# Reading the interface between a minibinder and a methyltransferase domain

Target, a methyltransferase type 11 domain-containing protein from Actinomycetes: MENALFDERLAQFQQWQKTPWGRLRYSVVEANVARHLGDRPLRVLDVAGGNGRDAVPIAARGHHVTVLDSAPVSLAMAQRLAADEGVAERIEIREGDAHDVPELFAGQEFDLLLCHNLLQYVADPAVVIRGLVKVLKPGGSLSVVGPNAYAVPLEAAVREFDLDAALRAVTARTKQVPVYGRDVAVLTADQIGADLRDSGLEIVGHYGVINICNVIADNDVKSDPEFFARLEKLELALADRMPYPLTARNFHLVGQRPG

Starting binder, 86 residues: DAADDEFLKQHRKLEKRLDELEAKDEVTKKDIKEAEKLLDKAYKALFAFFEAENKKPGPDVDKMDDVLNAFFELESRYLKLEARAQ

Predicted structure:
């Protein structure tokens, strides 16, 4: 009974993520990552992987993914999603903090690390990145997705019709996250790319995640299957084609450790 | 925004109660029942926030993710306290 009520709440959260605009960004992230997966099964670590939405598609492609997250509820969702998608045997969960990765794993175990939507919440992204590189195999890659400060002025102007907020966003060094009770540093691909290079990685991919969907206001249009399919095709076409990634809602960088 | 304000209010109430319980040496089943009521209220406020945000012309998906992750963190803290309860 207790598990049934908990499962019902998890299903409701998962349903909210199935909106066309919710699903689309995961599809674009998967497509960007797929360019780096190669021909053989990889050992993948999804750092702060949350509910498994990034990990499960990679597992479905035949890879073995460990999902690390500090929240047991998120890990329970990841296990449920993996079971629903038929990839439970390829998903392992691990409770832990991203800062502890070098201590949690026995050295250079992973071919690919995912560090998606995490670094905006840490005090020093460079520290986390350096720790992640320690568990990355030679020739392995680190995928980073983060909120792109360069997208914020357009979204404030177009979605909120708030030109004052848009102007403030042009030069902002922090943004408010009221639910966490503090401001956090804004991120750009330039700064994170520098941190990746300083950690010894070569940037081998620079993609965007969502250029158009975030400014289309009409949710009924976005819910139409034919429109959504064309929108997804457009987003995928923009994701790997400079200069469009530079103002995408999220930046997506892939750094590779020398062999 | 009325849904934003209500969510933050309930989130802070739950967070404060969890802080208080985590500081105690022993957590009782009565404490857990009280925290569960706050969790239910926070969930209802979260649900209302998500419904309101998804109806906006351009839903702020990053904001929705921030709110959801924060709620999962509090629910995870609640579950750890529940496991300790006498």
């Amino acid at each position: 009974m207790e598990n049934a009520l908990f499962d019902e709440r998890l299903a409701q959260f998962q349903q909210w993520q199935k909106t066309p605009w919710g699903r689309l960004r995961y599809s674009v992230v998967e497509a960007n990552v797929a360019r780096h997966l190669g021909d053989r099964p990889l050992r993948v670590l999804d750092v702060a992987g949350g509910n498994g939405r990034d990990a499960v598609p990679i597992a479905a492609r035949g890879h073995h993914v460990t999902v690390l997250d500090s929240a047991p509820v998120s890990l329970a969702m990841a296990q449920r999603l993996a079971a629903d998608e038929g990839v439970a045997e390829r998903i392992e969960i691990r409770e832990g903090d991203a800062h502890d990765v070098p201590e949690l794993f026995a050295g250079q175990e992973f071919d690919l690390l995912l560090c998606h939507n995490l670094l905006q919440y840490v005090a020093d992204p460079a520290v986390v990145i350096r720790g992640l590189v320690k568990v990355l195999k030679p020739g392995g890659s680190l995928s980073v997705v983060g909120p792109n400060a360069y997208a914020v002025p357009l979204e404030a102007a177009v979605r909120e019709f708030d030109l004052d907020a848009a102007l403030r966003a042009v030069t902002a060094r922090t943004k408010q996250v009221p639910v966490y009770g503090r401001d956090v540093a804004v991120l750009t691909a330039d700064q994170i790319g520098a941190d990746l290079r300083d950690s010894g990685l070569e940037i081998v991919g620079h993609y965007g995640v969502i250029n158009i969907c975030n400014v289309i206001a009409d949710n009924d249009v976005k819910s139409d299957p034919e429109f959504f399919a064309r929108l997804e095709k457009l987003e995928l076409a923009l994701a790997d084609r400079m200069p469009y990634p530079l103002t995408a809602r999220n930046f997506h960088l892939v750094g590779q450790r020398p062999g | 925004d009325a849904a934003d304000d209500e969510f933050l209010k309930q989130h802070r109430k739950l967070e404060k109660r969890l802080d208080e319980l985590e500081a105690k040496d022993e957590v009782t089943k009565k404490d857990i029942k009280e925290a569960e009521k706050l969790l239910d209220k926070a969930y209802k406020a979260l649900f209302a926030f998500f419904e309101a945000e998804n109806k906006k012309p351009g839903p702020d998906v990053d904001k929705m993710d921030d709110v959801l992750n924060a709620f999962f963190e509090l629910e995870s803290r609640y579950l750890k306290l529940e496991a300790r309860a006498q």

The site includes an aromatic helical face (target Phe13, Trp16, Trp21), several arginines (Arg9, Arg25, Arg159, Arg249) and a loop carrying Pro178, Val179 and Tyr180. The binder meets it with three helices and the loop between helices 2 and 3. Every structure and binding outcome here is computed, not measured.

Each design is compared with the parent sequence, meaning the best one so far.

## Around the rim

Binder Phe47, in helix 2, rests against target Trp16. Is it correct to say that Phe47Met outperforms the parent sequence?

Prediction: No, performance is on par. Methionine also reaches Trp16, so one hydrophobic side chain seems to substitute for another. The salt bridge from binder Asp40 to target Arg9 disappears, and the parent sequence stays.

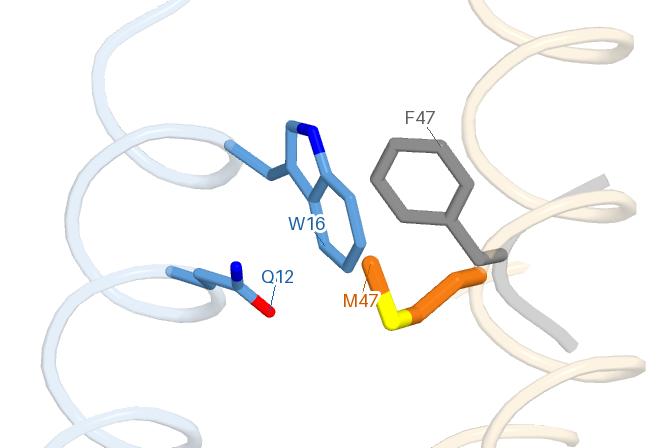
Phe47Met near target Gln12 and Trp16, with the old side chain gray, the new one orange and target residues blue. Throughout, dashed lines are the polar contacts of just the one model drawn; the text follows the consensus of the predictions, so the two can differ.

Binder Pro57, in the loop, lies against target Ala217. Does Pro57Asp gain or lose affinity?

Prediction: Neither, so it is not kept. The aspartate's backbone hydrogen-bonds to target Arg159, but the Ala217 contact and nearby hydrogen bonds to target Trp21 and Asn219 go. These changes may cancel.

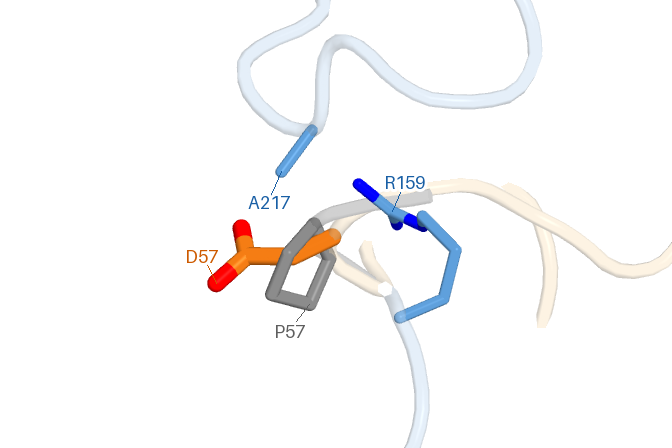
Pro57Asp beside target Arg159 and Ala217.

Binder Glu73, in helix 3, only grazes target Tyr180. Could Glu73Lys give a tighter hold?

Prediction: No, the hold stays similar. Lysine finds no lasting partner, suggesting that charge matters little here. The parent sequence is unchanged.

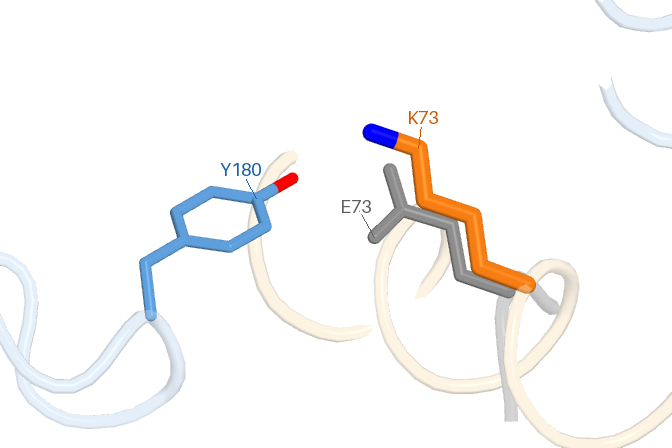
Glu73Lys near target Tyr180.

Binder His11, in helix 1, touches target Val179, while binder Glu75, in helix 3, touches target Val73. Is His11Tyr together with Glu75Met affinity-enhancing, affinity-reducing or neutral?

Prediction: Affinity-enhancing, and this becomes the parent sequence. Met75 contacts target Phe6 as well as Val73, a patch that plausibly prefers an uncharged, oily side chain. Tyr11 just brushes target Tyr180, and helix 1 loses several contacts. Meanwhile, binder Asp62 and Asp65 gain hydrogen bonds to target Asn250 and Tyr26, respectively. Neither replacement is tested alone, so they share the credit.

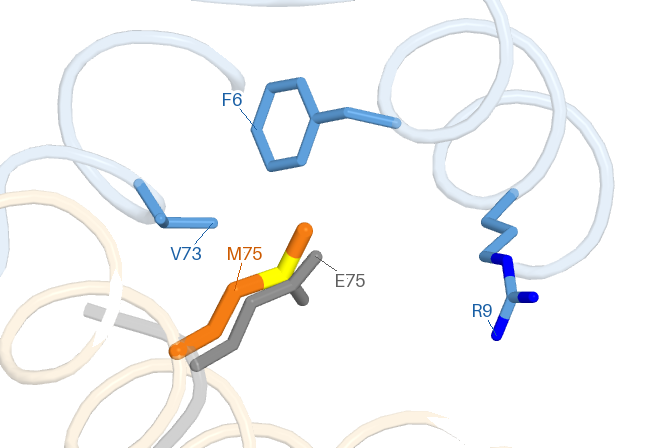
Glu75Met among target Phe6, Arg9 and Val73.

## The aromatic face and its surroundings

Binder Asp65, in helix 3, hydrogen-bonds to target Tyr26. Should I prioritize Asp65Tyr when choosing binders to make?

Prediction: No, binding falls sharply, and the design is dropped. The binder has no reliable placement on the target, so new contacts cannot be read. A bulky ring may not fit where the small carboxylate sits.

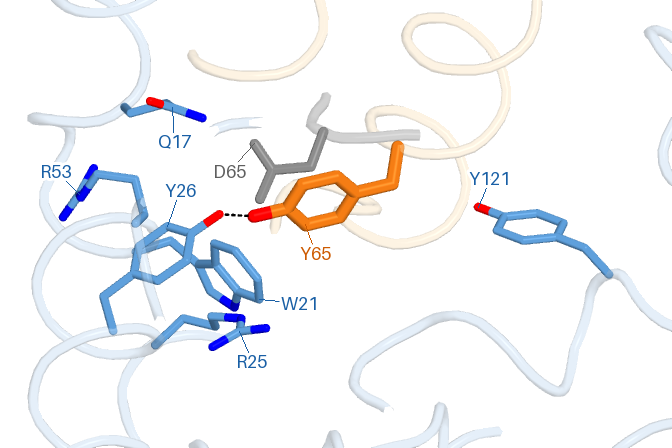
Asp65Tyr with target Trp21, Arg25, Tyr26 and Tyr121.

Binder Phe7, in helix 1, now has no consistent contact with the target. How does Phe7Tyr affect recognition?

Prediction: Recognition looks essentially the same. Tyrosine reaches target Val179, but that contact apparently adds little, and Phe7 stays.

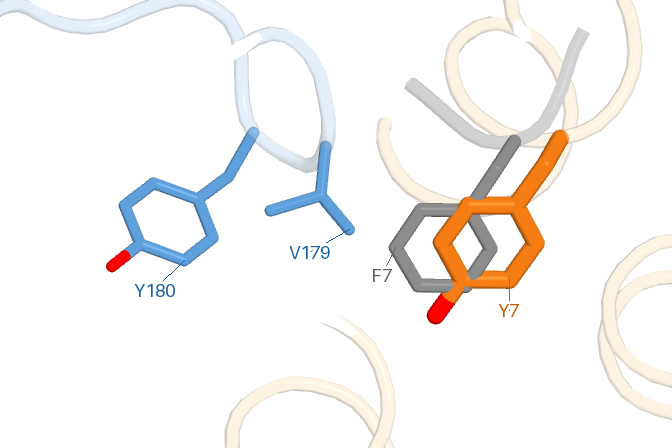
Phe7Tyr near target Val179 and Tyr180.

Binder Phe47 still leans on target Trp16. With Tyr11 and Met75 present, does Phe47Met outperform the parent sequence?

Prediction: Yes, it does, and it is carried forward. Met47 touches both target Phe13 and Trp16. Binder Phe7 and Tyr11 settle against target Val179, and the binder's Pro57 backbone hydrogen-bonds to target Arg159. A flexible side chain may fit better in this slightly altered interface. The same replacement was neutral earlier, so its value seems to depend on the surrounding sequence.

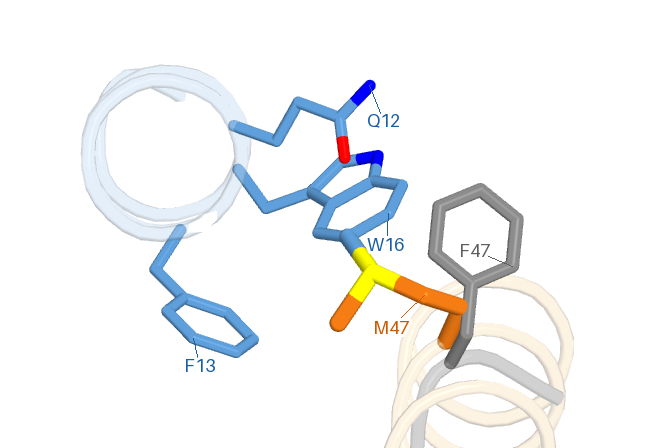
Phe47Met beside target Gln12, Phe13 and Trp16.

Binder Leu68, in helix 3, sits against target Phe13. Does Leu68Gln gain or lose affinity?

Prediction: It gains affinity and becomes the parent sequence. Glutamine keeps the Phe13 contact and both touches and hydrogen-bonds to target Trp16. Tryptophan offers a ring NH as well as a hydrophobic surface, which probably explains why an amide suits this spot. The gain comes despite losing the hydrogen bond from binder Tyr43 to target Gln12.

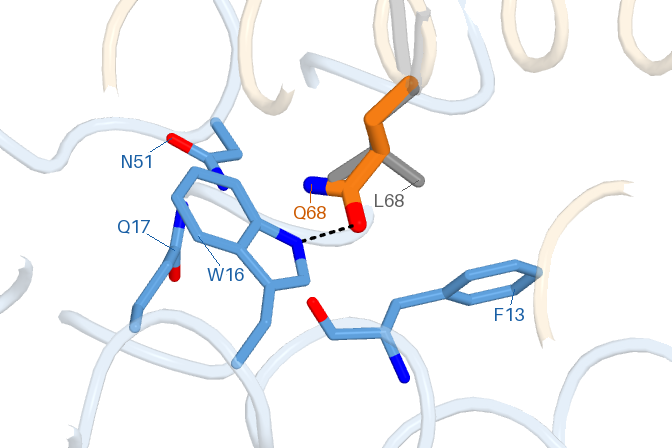
Leu68Gln with target Phe13, Trp16, Gln17 and Asn51.

## The binder loop and helix 3

Binder Gly58, in the loop, hydrogen-bonds through its backbone to target Arg159. Binder Asp62, in helix 3, forms a salt bridge with target Arg25 and a hydrogen bond with target Asn250. Could Gly58Asn plus Asp62Glu tighten the hold?

Prediction: No, the hold is much looser, and the pair is discarded. Asn58 lies against Arg159 and hydrogen-bonds to target Lys222 and the Asn214 backbone, while Glu62 switches to target Arg249. The backbone bonds from binder positions 57 and 58 to Arg159 vanish. The new contacts evidently fail to compensate, though this design cannot show which replacement is responsible.

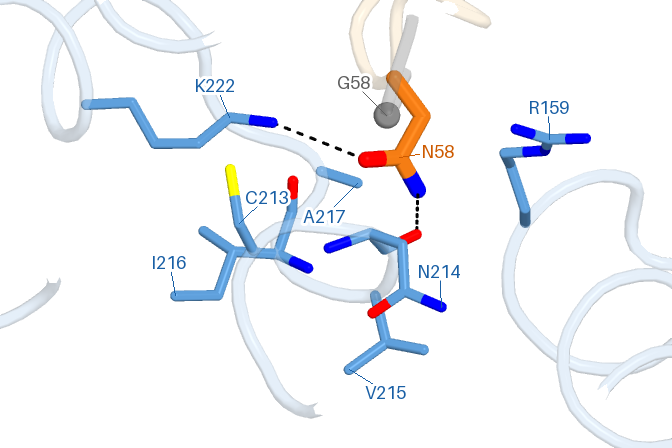
Gly58Asn among target Arg159, Asn214, Ala217 and Lys222.

Binder Lys63, in helix 3, has no stable partner on the target. How would you categorise the effect of Lys63Glu on affinity?

Prediction: Affinity-reducing, so lysine stays. Glutamate has no partner either, and the contacts do not explain the decline. One possibility is that another negative charge near binder Asp60, Asp62 and Asp66 unsettles the helix.

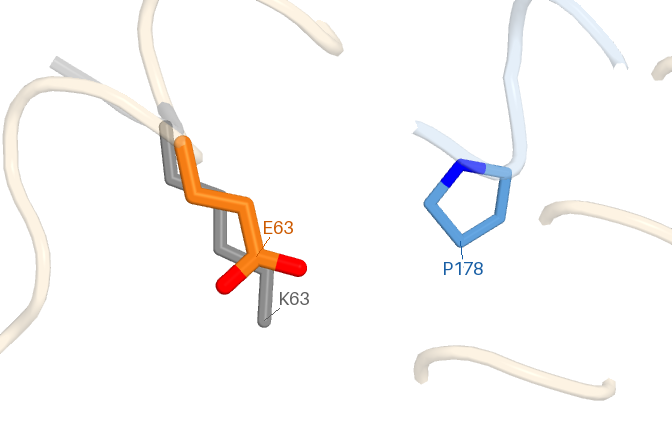
Lys63Glu near target Pro178.

Binder Asp62 links target Arg25 and Asn250. Should I prioritize Asp62Glu on its own?

Prediction: No, binding falls, and Asp62 stays. Glutamate keeps both interactions and also presses against target Asn117 and Asn250. No loss at this position explains the result, though the longer side chain may be cramped.

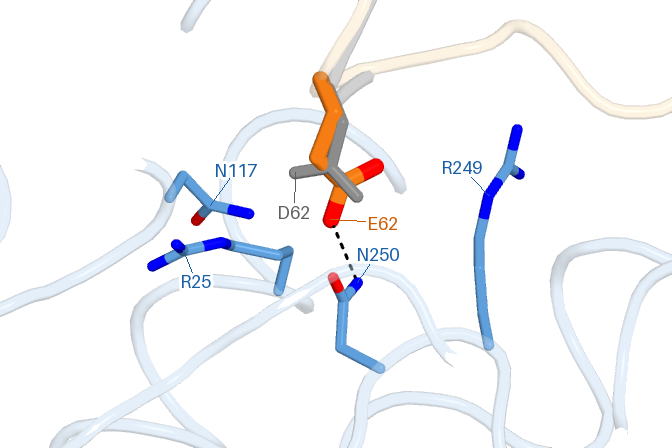
Asp62Glu among target Arg25, Asn117, Arg249 and Asn250.

Binder Gly58 offers its backbone to target Arg159. What does Gly58Asn alone do to recognition?

Prediction: Recognition suffers badly, and the design is set aside. Asparagine touches target Arg159 and Ala217, but both backbone bonds to Arg159 are again missing. This replacement is therefore enough to cause a large decline. Glycine probably permits a close approach or loop shape that asparagine disturbs.

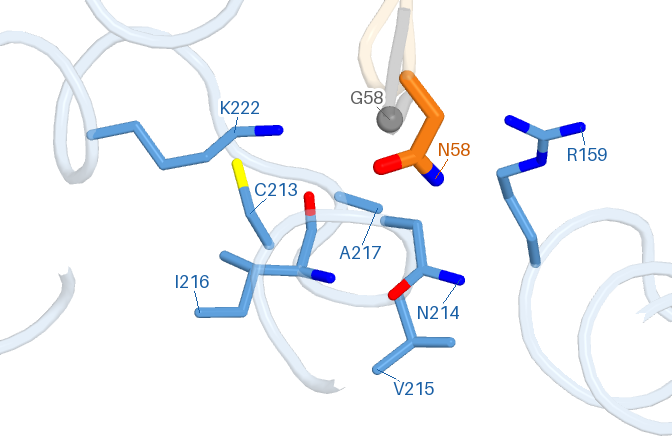
Gly58Asn beside target Arg159, Asn214 and Ala217.

Binder Gln68 contacts target Phe13 and Trp16, hydrogen-bonding to the latter. Would Gln68Met outperform the parent sequence?

Prediction: No, it underperforms, and glutamine is retained. Methionine touches only Phe13, as leucine did. Both hydrophobic residues miss Trp16, supporting the inference that glutamine's advantage comes from engaging it.

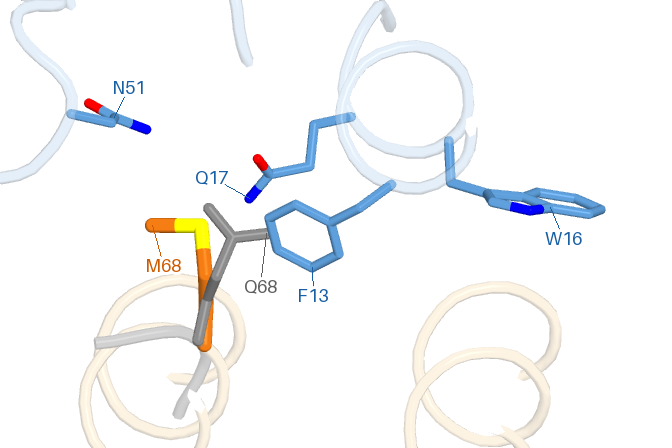
Gln68Met with target Phe13, Trp16, Gln17 and Asn51.

Binder Val61, at the start of helix 3, nestles among target Trp16, Trp21, Gly22 and Arg25, whereas binder Lys63 has no steady contact. Does Val61Gly with Lys63Glu gain or lose affinity?

Prediction: It loses a great deal and is not kept. Gly61 makes just a backbone hydrogen bond to Arg25, and Glu63 remains unpartnered. Emptying valine's pocket probably adds to the cost already seen for Lys63Glu.

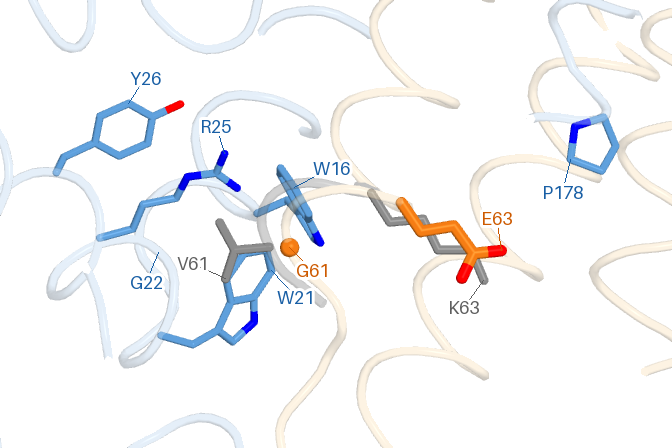
Val61Gly and Lys63Glu with target Trp16, Trp21, Arg25 and Pro178.

Could Val61Gly alone, replacing the binder valine in that same pocket, give a tighter hold?

Prediction: No, the hold is far looser, so valine stays. Glycine hardly reaches target Trp21, and binder Asn54 and Pro59 also lose their contacts with that ring. Valine seems both to fill the pocket and to position the neighbouring loop.

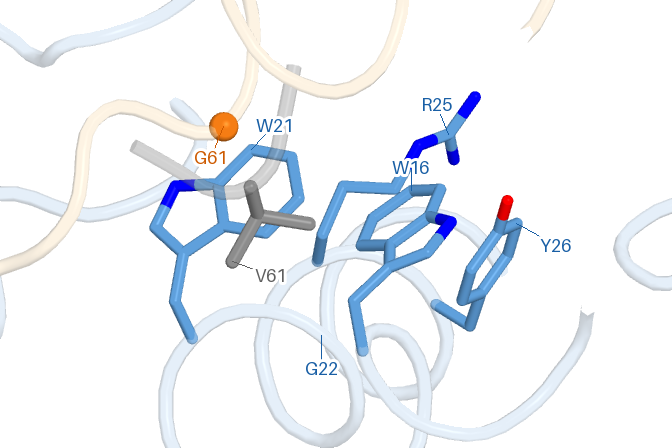
Val61Gly among target Trp16, Trp21, Gly22 and Arg25.

## What the target asks of a binder

The best design carries His11Tyr, Phe47Met, Leu68Gln and Glu75Met. It is predicted to bind far better than the start, with a confidently modelled interface.

Final binder: DAADDEFLKQYRKLEKRLDELEAKDEVTKKDIKEAEKLLDKAYKALMAFFEAENKKPGPDVDKMDDVQNAFFELMSRYLKLEARAQ

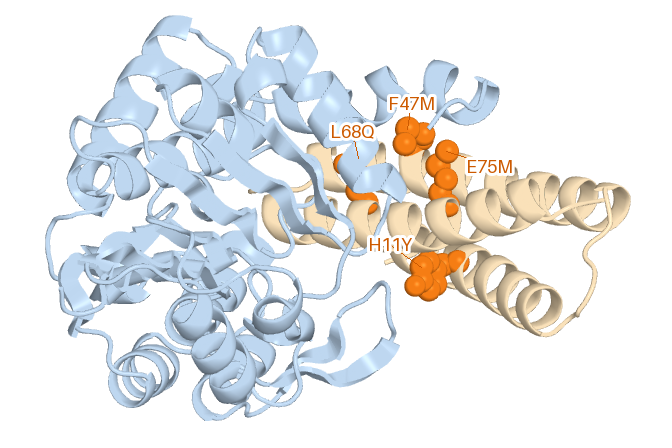
The whole final complex, with the target pale blue, the binder pale orange and side chains that differ from the start as orange spheres.

The predictions favor close coverage of the target's aromatic face. That means valine at binder position 61 against target Trp16 and Trp21, flexible methionine at 47 beside target Phe13, and glutamine at 68 to hydrogen-bond with Trp16. They also favor Met75 against target Phe6 and Val73, with Tyr11 by target Val179, although these two are supported only as a pair.

The polar side of the site appears to want compact partners: binder Gly58 for backbone bonding to target Arg159, Asp62 for target Arg25 and Asn250, and Asp65 for target Tyr26. The replacements tried at binder positions 7, 57 and 73 make little predicted difference.

The modelled results argue against enlarging binder residues 58, 62 or 65, stripping the side chain from 61, putting leucine or methionine at 68, or making 63 acidic. On this surface, the predictions reward a good fit more reliably than added contacts.